# Side-chain replacements in a minibinder against acyl-CoA dehydrogenase

The target is acyl-CoA dehydrogenase from a Myxococcales bacterium.

Target sequence: MSSEHDISPLARRCERLADDLLIIASESPALDAPPQVVALYGKLREAVAERTGEAPLFAVPRFGAGGGGTYGELALFAGQLAEVSATHAPG

Starting binder sequence: EEEDEDEPATEEDLEALELLIRAIRAGRLEEFERVVESVERYSRSRRKRSGARKAYLKLKILLFLIKEGRLTREQIESIVDSIISFLRRILQ

Here is the predicted structure of the unmutated complex.
Amino acid sequence: MSSEHDISPLARRCERLADDLLIIASESPALDAPPQVVALYGKLREAVAERTGEAPLFAVPRFGAGGGGTYGELALFAGQLAEVSATHAPG
Amino acid sequence: EEEDEDEPATEEDLEALELLIRAIRAGRLEEFERVVESVERYSRSRRKRSGARKAYLKLKILLFLIKEGRLTREQIESIVDSIISFLRRILQ
Repeated sequence: MSSEHDISPLARRCERLADDLLIIASESPALDAPPQVVALYGKLREAVAERTGEAPLFAVPRFGAGGGGTYGELALFAGQLAEVSATHAPG
Repeated sequence: EEEDEDEPATEEDLEALELLIRAIRAGRLEEFERVVESVERYSRSRRKRSGARKAYLKLKILLFLIKEGRLTREQIESIVDSIISFLRRILQ
């Protein structure tokens, strides 16, 4: 479906989030991420779920209104969003 | 020039992937540490290739989260699968 040169824009956004977090997460994996970073993760997760359904995301959590994620968690789960989005065709 | 930058996967890449798979499926901390050490050594030889270094950093983070008890078994296995998928894409 997609080659490494033609990954979807959504997959690129997910990968960019994962990349942006990666250094901080490697140094401080237990540190809670700022609410705006958690919110961005949530928006991306819902966008991926809209394209792929929930089945490929069975182990990719939501961090709800009262919960947050650490940098380590968000970096790894955003990477999963990128891979799910890159490997599943739209529709 | 060499296979260190934007090059297809090498036998060393495949060995690291196999060690990663075995260590994660075995669920043993000491095997996990051997995988991380191997990938760290590998990523140093691939100094500028951001993909290989990204894989190393993801493995480090995963090990930390496992030790902290922050992940379910299902999450661990799913993250491992995604890291393997990522490695295969970037090492081709």

All structures and binding effects here are computed estimates that only experiments could confirm.

1. Leu65Val likely makes the binder neither tighter nor looser than the starting sequence, which remains the working design. In binder helix 3, Leu65 rests against target Gly72 and Glu73; the shorter valine keeps Gly72 and trades Glu73 for Leu76. Neighbouring contacts also shift, with no apparent net benefit.

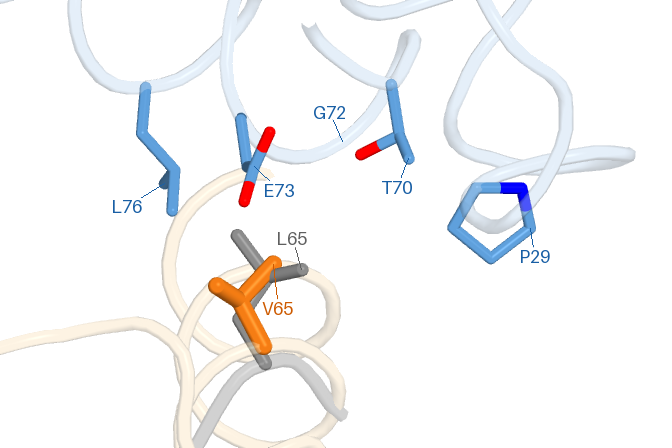
Leu65Val near target Gly72, Glu73 and Leu76, with the old side chain gray, the new one orange and target residues blue. Throughout, dashed lines are the polar contacts of just the one model drawn; a bond that most other predictions lack is treated as absent in the text.

2. The Ile24Val variant is predicted to bind about as strongly as the working design and is set aside. Position 24, in binder helix 1, has no lasting contact with the target as either residue, so trimming a methyl group probably matters little.

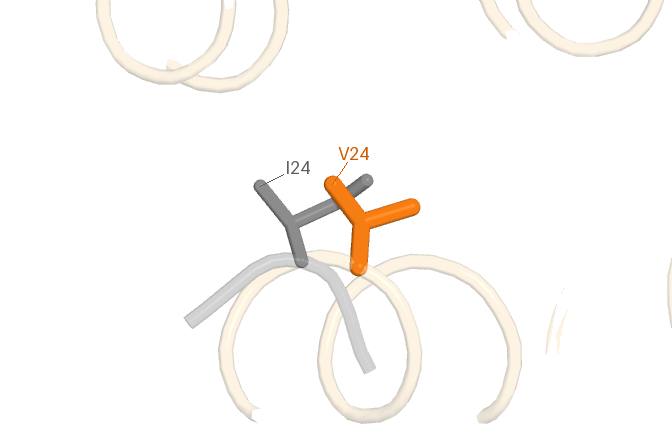
Ile24Val, with no target residue close enough to draw.

3. Ala23Leu is computed to stabilize the complex, and this variant becomes the working design. Neither side chain at this helix 1 position holds a contact with the target. The larger leucine might improve the binder's own packing, but the interface contacts do not explain the gain.

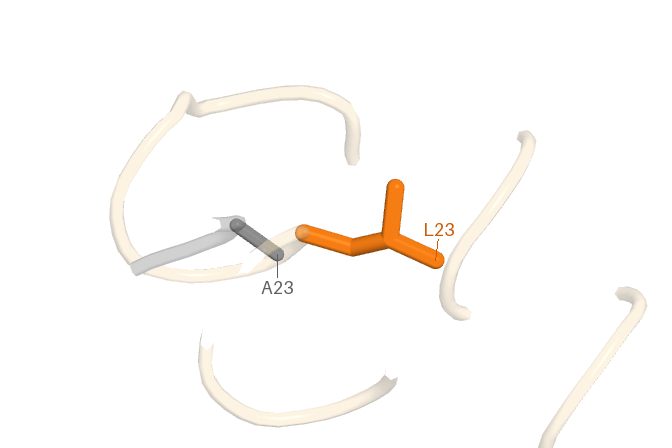
Ala23Leu, with no target residue in drawing range.

4. Leu65Lys, Leu71Ile and Ile79Gln together likely leave the binder about as tight as the working design, and are not kept. Lys65 adds a salt bridge to target Glu73, while loop residue 71 loses target Phe77. In helix 4, Gln79 also gives up Phe77 but hydrogen-bonds to target Gln80 and the Leu76 backbone. New polar bonds may offset the lost hydrophobic contact.

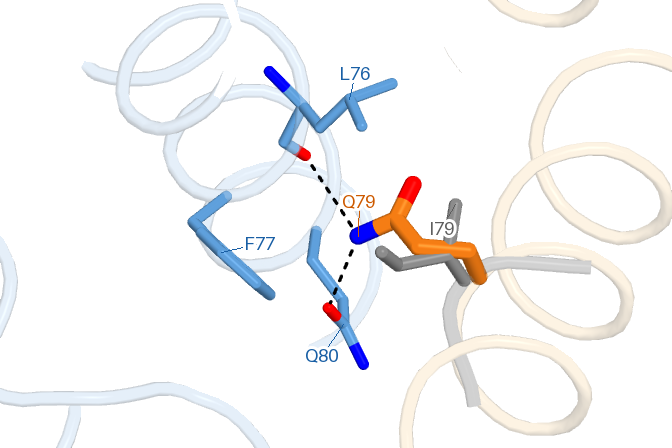
Ile79Gln beside target Leu76, Phe77 and Gln80.

5. For Lys60Arg, modelled binding is about as strong as that of the working design, which stays. Although position 60 belongs to helix 3, neither residue engages the target consistently, and the positive charge is conserved.

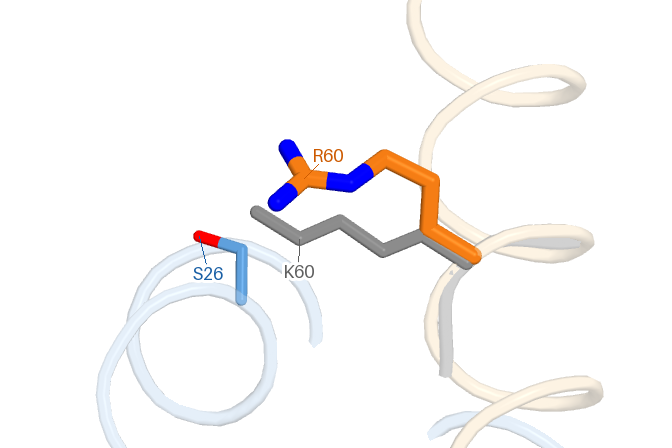
Lys60Arg with target Ser26.

6. Leu65Ile leaves the predicted stability of the complex essentially unchanged and is not adopted. Isoleucine keeps leucine's contact with target Glu73 and also touches Gly72. Taken with the valine result, this suggests that the site accepts aliphatic side chains of several shapes.

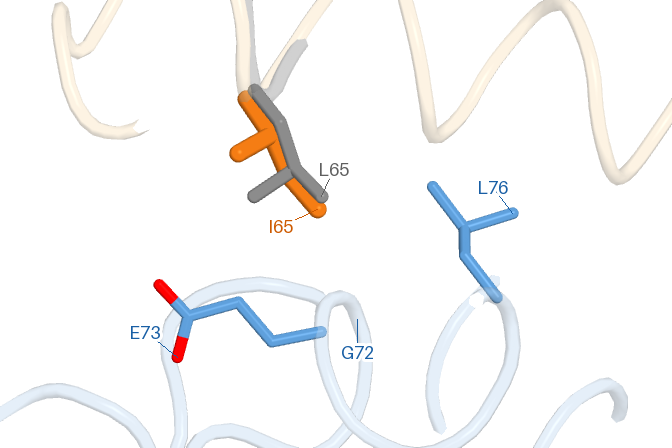
Leu65Ile beside target Gly72, Glu73 and Leu76.

7. Leu57Val, Ile61His and Ser85Lys likely make a much looser binder than the working design, and are discarded. In helix 3, Val57 keeps target Leu22 but loses Ser26. His61 loses target Ser26 and Gly72 and sets a polar ring against the nonpolar Leu22, Ala25 and Leu76. In helix 4, Lys85 only grazes target Glu83, to which serine was hydrogen-bonded. Any of these changes could contribute.

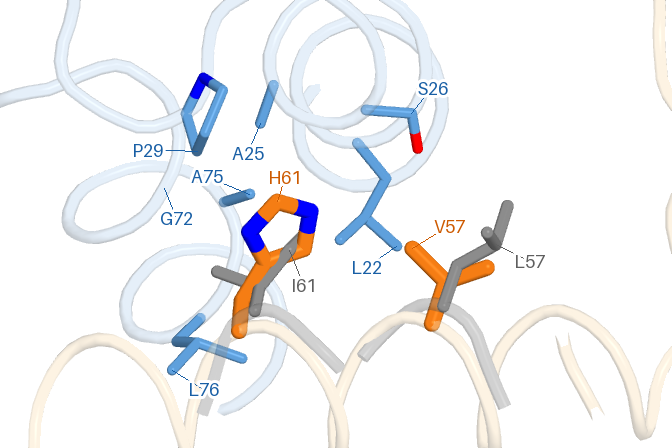
Ile61His and Leu57Val among target Leu22, Ala25, Ser26, Gly72 and Leu76.

8. The variant with Leu65Val, Ile79Asn and Phe86Arg is predicted to bind less strongly than the working design and is dropped. Asn79 hydrogen-bonds to target Gln80 but loses isoleucine's contacts with Leu76 and Phe77. Arg86 replaces a ring lying against target Glu83 and forms a salt bridge to Glu15, while binder Arg89 loses its own bridge to Glu15. Val65 again meets target Gly72 and Leu76. Since it was neutral alone earlier, suspicion falls on the two helix 4 replacements.

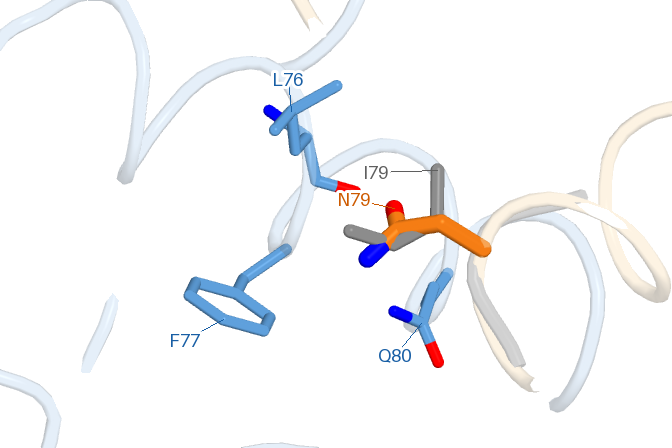
Ile79Asn beside target Leu76, Phe77 and Gln80.

9. Leu62Phe is computed to destabilize the complex greatly and is rejected. Both residues at this helix 3 position touch target Leu76. In helix 4, however, binder Ser85 no longer nestles against target Glu83, and Arg89 loses its salt bridge to Glu15. One inference is that leucine fits closely here and the bulkier ring disturbs how the binder sits.

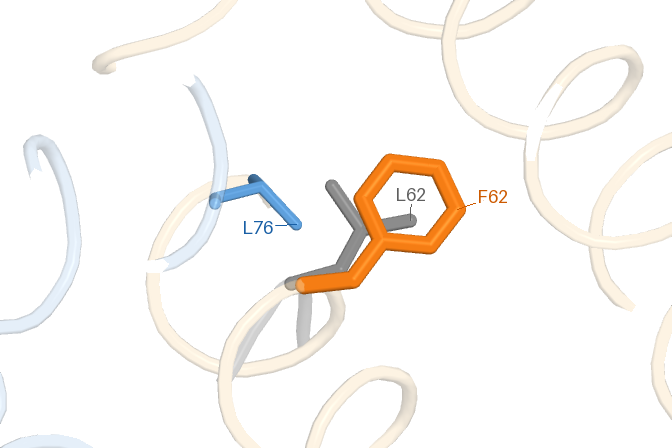
Leu62Phe against target Leu76.

10. Ile61Val likely makes the binder neither tighter nor looser, so the working design stands. Valine loses target Ser26 but retains Ala25, Gly72 and Leu76. A smaller branched, nonpolar residue seems sufficient to cover this patch.

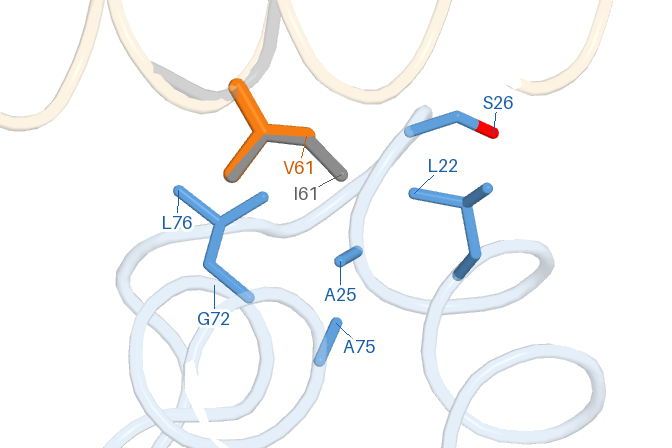
Ile61Val among target Ala25, Ser26, Gly72 and Leu76.

11. The Leu59Phe variant is predicted to bind more strongly than the working design and takes its place, carrying Leu23 along. Position 59 is in helix 3 but has no persistent target contact before or after. The ring may help support the binder's fold, though the contacts offer no explanation.

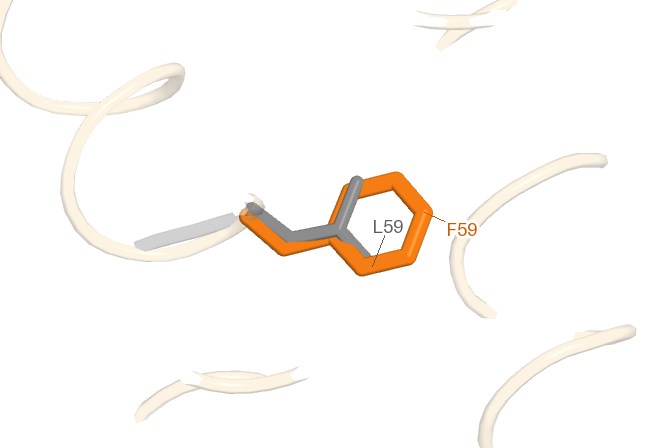
Leu59Phe, with no target residue near enough to show.

12. Leu62Gln, Gln75Leu and Ser78Met sharply destabilize the modelled complex and are not kept. The polar Gln62 scarcely reaches target Leu76. In helix 4, Leu75 preserves glutamine's contacts with target Ala59 and Phe77, while Met78 exchanges a hydrogen bond to Gln80 for contact with Phe58 and Ala59. Binder Leu71 also loses target Phe77. Removing Leu62 is a plausible cause, but its effect is not isolated.

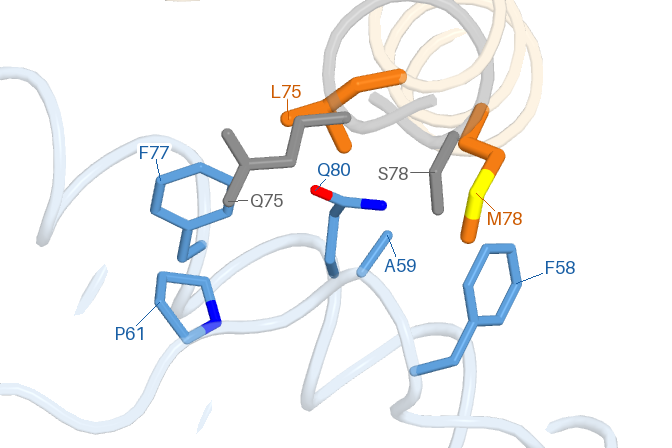
Ser78Met and Gln75Leu near target Phe58, Ala59, Phe77 and Gln80.

13. Leu20Met likely leaves the binder as tight as the working design and is set aside. This exchange of similarly sized hydrophobic residues lies in helix 1, where neither maintains contact with the target.

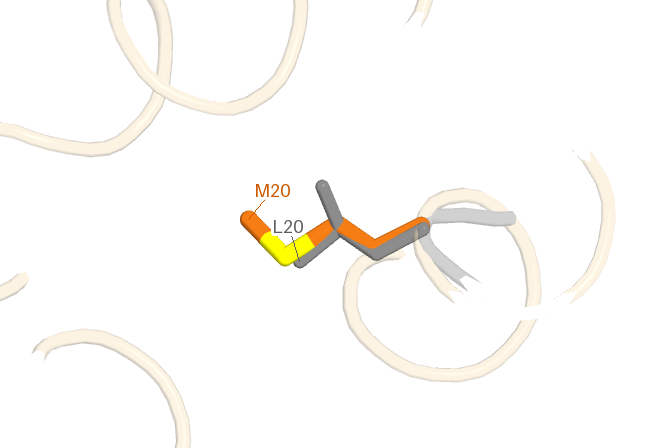
Leu20Met, with no target residue close enough to draw.

14. With Leu57Tyr, Leu62Lys and Arg70Asp, predicted binding is far weaker than that of the working design, which stays. The variant cannot be placed reliably on the target, so its contacts are unknown. Previously, Leu57 touched target Leu22 and Ser26, Leu62 touched Leu76, and the binder's loop residue Arg70 formed a salt bridge with target Glu73. In that arrangement, lysine would bring charge to a nonpolar contact and aspartate would face a like charge; both could be costly.

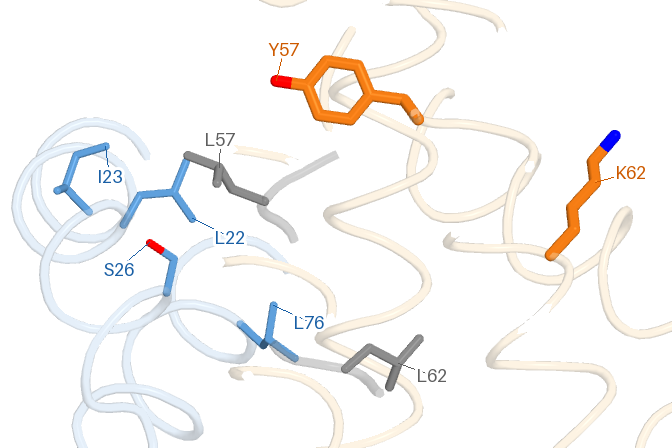
Leu57Tyr and Leu62Lys, laid onto the earlier design's pose, near target Leu22, Ser26 and Leu76.

15. Gln75Leu, Ile79Ser and Ser85His are computed to destabilize the complex greatly and are discarded. Leu75 again keeps target Ala59 and Phe77, and His85 retains the hydrogen bond to Glu83 while reaching Thr87. Ser79 still touches target Leu76 and hydrogen-bonds to Gln80, but loses Phe77. Glutamine also lost Phe77 in a neutral variant, so that loss alone seems insufficient. Serine may be too short, although the other replacements could share the blame.

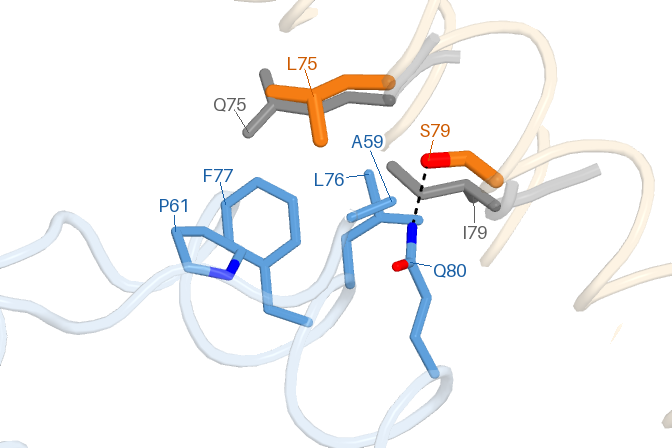
Gln75Leu and Ile79Ser near target Ala59, Leu76, Phe77 and Gln80.

16. Asp6Asn, Tyr42Arg and Tyr56Leu likely make a tighter binder, and all three enter the working design. Asn6, in a loop near the binder's N-terminus, hydrogen-bonds to target His5, where aspartate had no stable partner. Positions 42 in helix 2 and 56 in helix 3 have no lasting target contact before or after. The new bond may help, but binder Leu71 and Ile79 both lose target Phe77, and no single replacement can be credited.

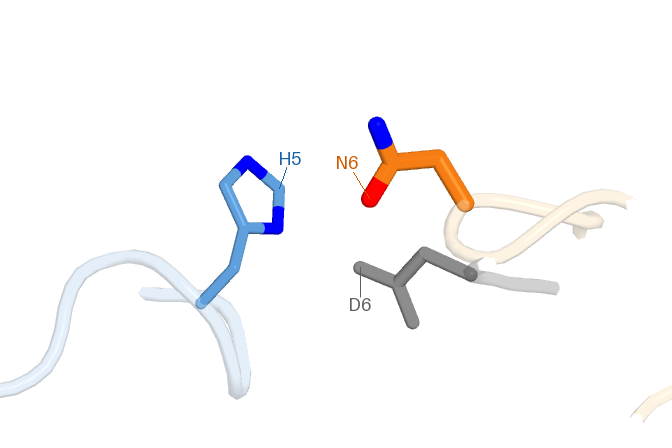
Asp6Asn beside target His5, with the old binder laid onto the new pose.

17. The variant with Lys54Val, Leu65Tyr and Ile90Pro is predicted to bind far less strongly than the working design and is dropped. In helix 3, Val54 keeps target Leu22 but loses the salt bridge to Asp19. Tyr65 adds hydrogen bonds to target Thr70 and the backbones of Pro29 and Glu73, while binder Leu62 loses target Leu76. Position 90 stays out of steady contact, though proline may distort the end of helix 4. Added hydrogen bonds do not guarantee a better predicted complex.

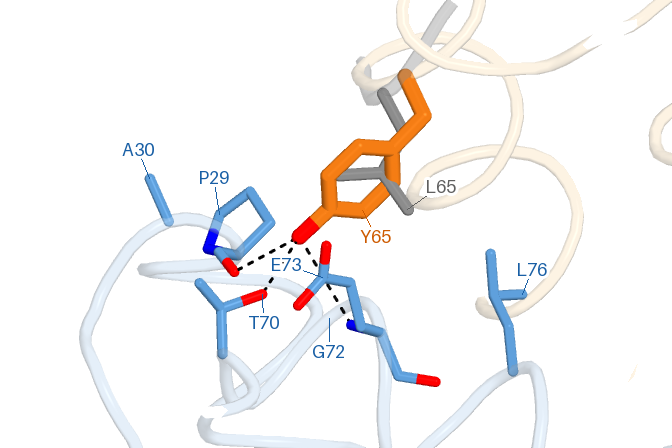
Leu65Tyr among target Pro29, Thr70, Gly72 and Glu73.

18. Leu57Phe leaves the computed stability of the complex about the same and is not adopted. Phenylalanine touches target Leu22 and Ser26, just as leucine does. This site appears to have room for a ring but to gain nothing from it.

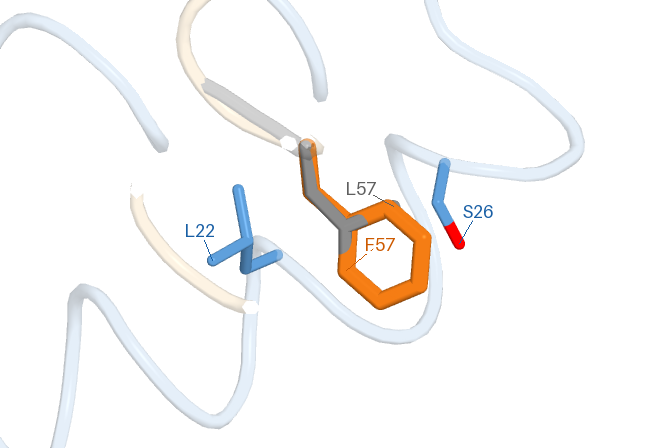
Leu57Phe beside target Leu22 and Ser26.

The best design overall is that of variant 16, which carries Asp6Asn, Ala23Leu, Tyr42Arg, Tyr56Leu and Leu59Phe. It is predicted to bind far better than the starting design, with a confidently modelled interface.

Final binder sequence: EEEDENEPATEEDLEALELLIRLIRAGRLEEFERVVESVERRSRSRRKRSGARKALLKFKILLFLIKEGRLTREQIESIVDSIISFLRRILQ

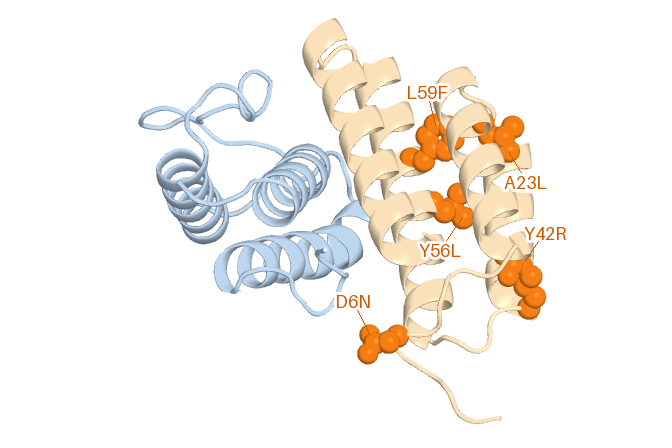
The final complex, with the target pale blue, the binder pale orange and side chains that differ from the start as orange spheres.

The predictions favor a nonpolar centre on binder helix 3, covering target Leu22, Ala25, Gly72 and Leu76. Leucine is preferred at binder position 62, since every variant that replaces it fares much worse. Position 61 accepts isoleucine or valine, 57 leucine or phenylalanine, and 65 leucine, isoleucine or valine. Binder Phe64, never varied, covers target Pro29 and Ala30. On helix 4, Ile79 lies against target Leu76 and Gln80; glutamine is tolerated in one combination, whereas the shorter asparagine and serine appear only in variants predicted to be weaker.

Around this centre, the favored design answers the target's acidic residues with positive charge: binder Lys54 pairs with Asp19, Arg70 with Glu73, and Arg89 with Glu15 and Glu83. Small polar side chains supply hydrogen bonds, from binder Ser78 to target Gln80, Ser85 to Glu83, and Asn6 to His5.

The predictions argue most directly against an aromatic ring at binder position 62. Combined replacements also suggest avoiding polar residues at 61 and 62, the loss of salt bridges, and proline in helix 4. They favor keeping the existing interface side chains and using larger hydrophobic residues outside it, leucine at 23 and phenylalanine at 59, each of which improves predicted binding on its own.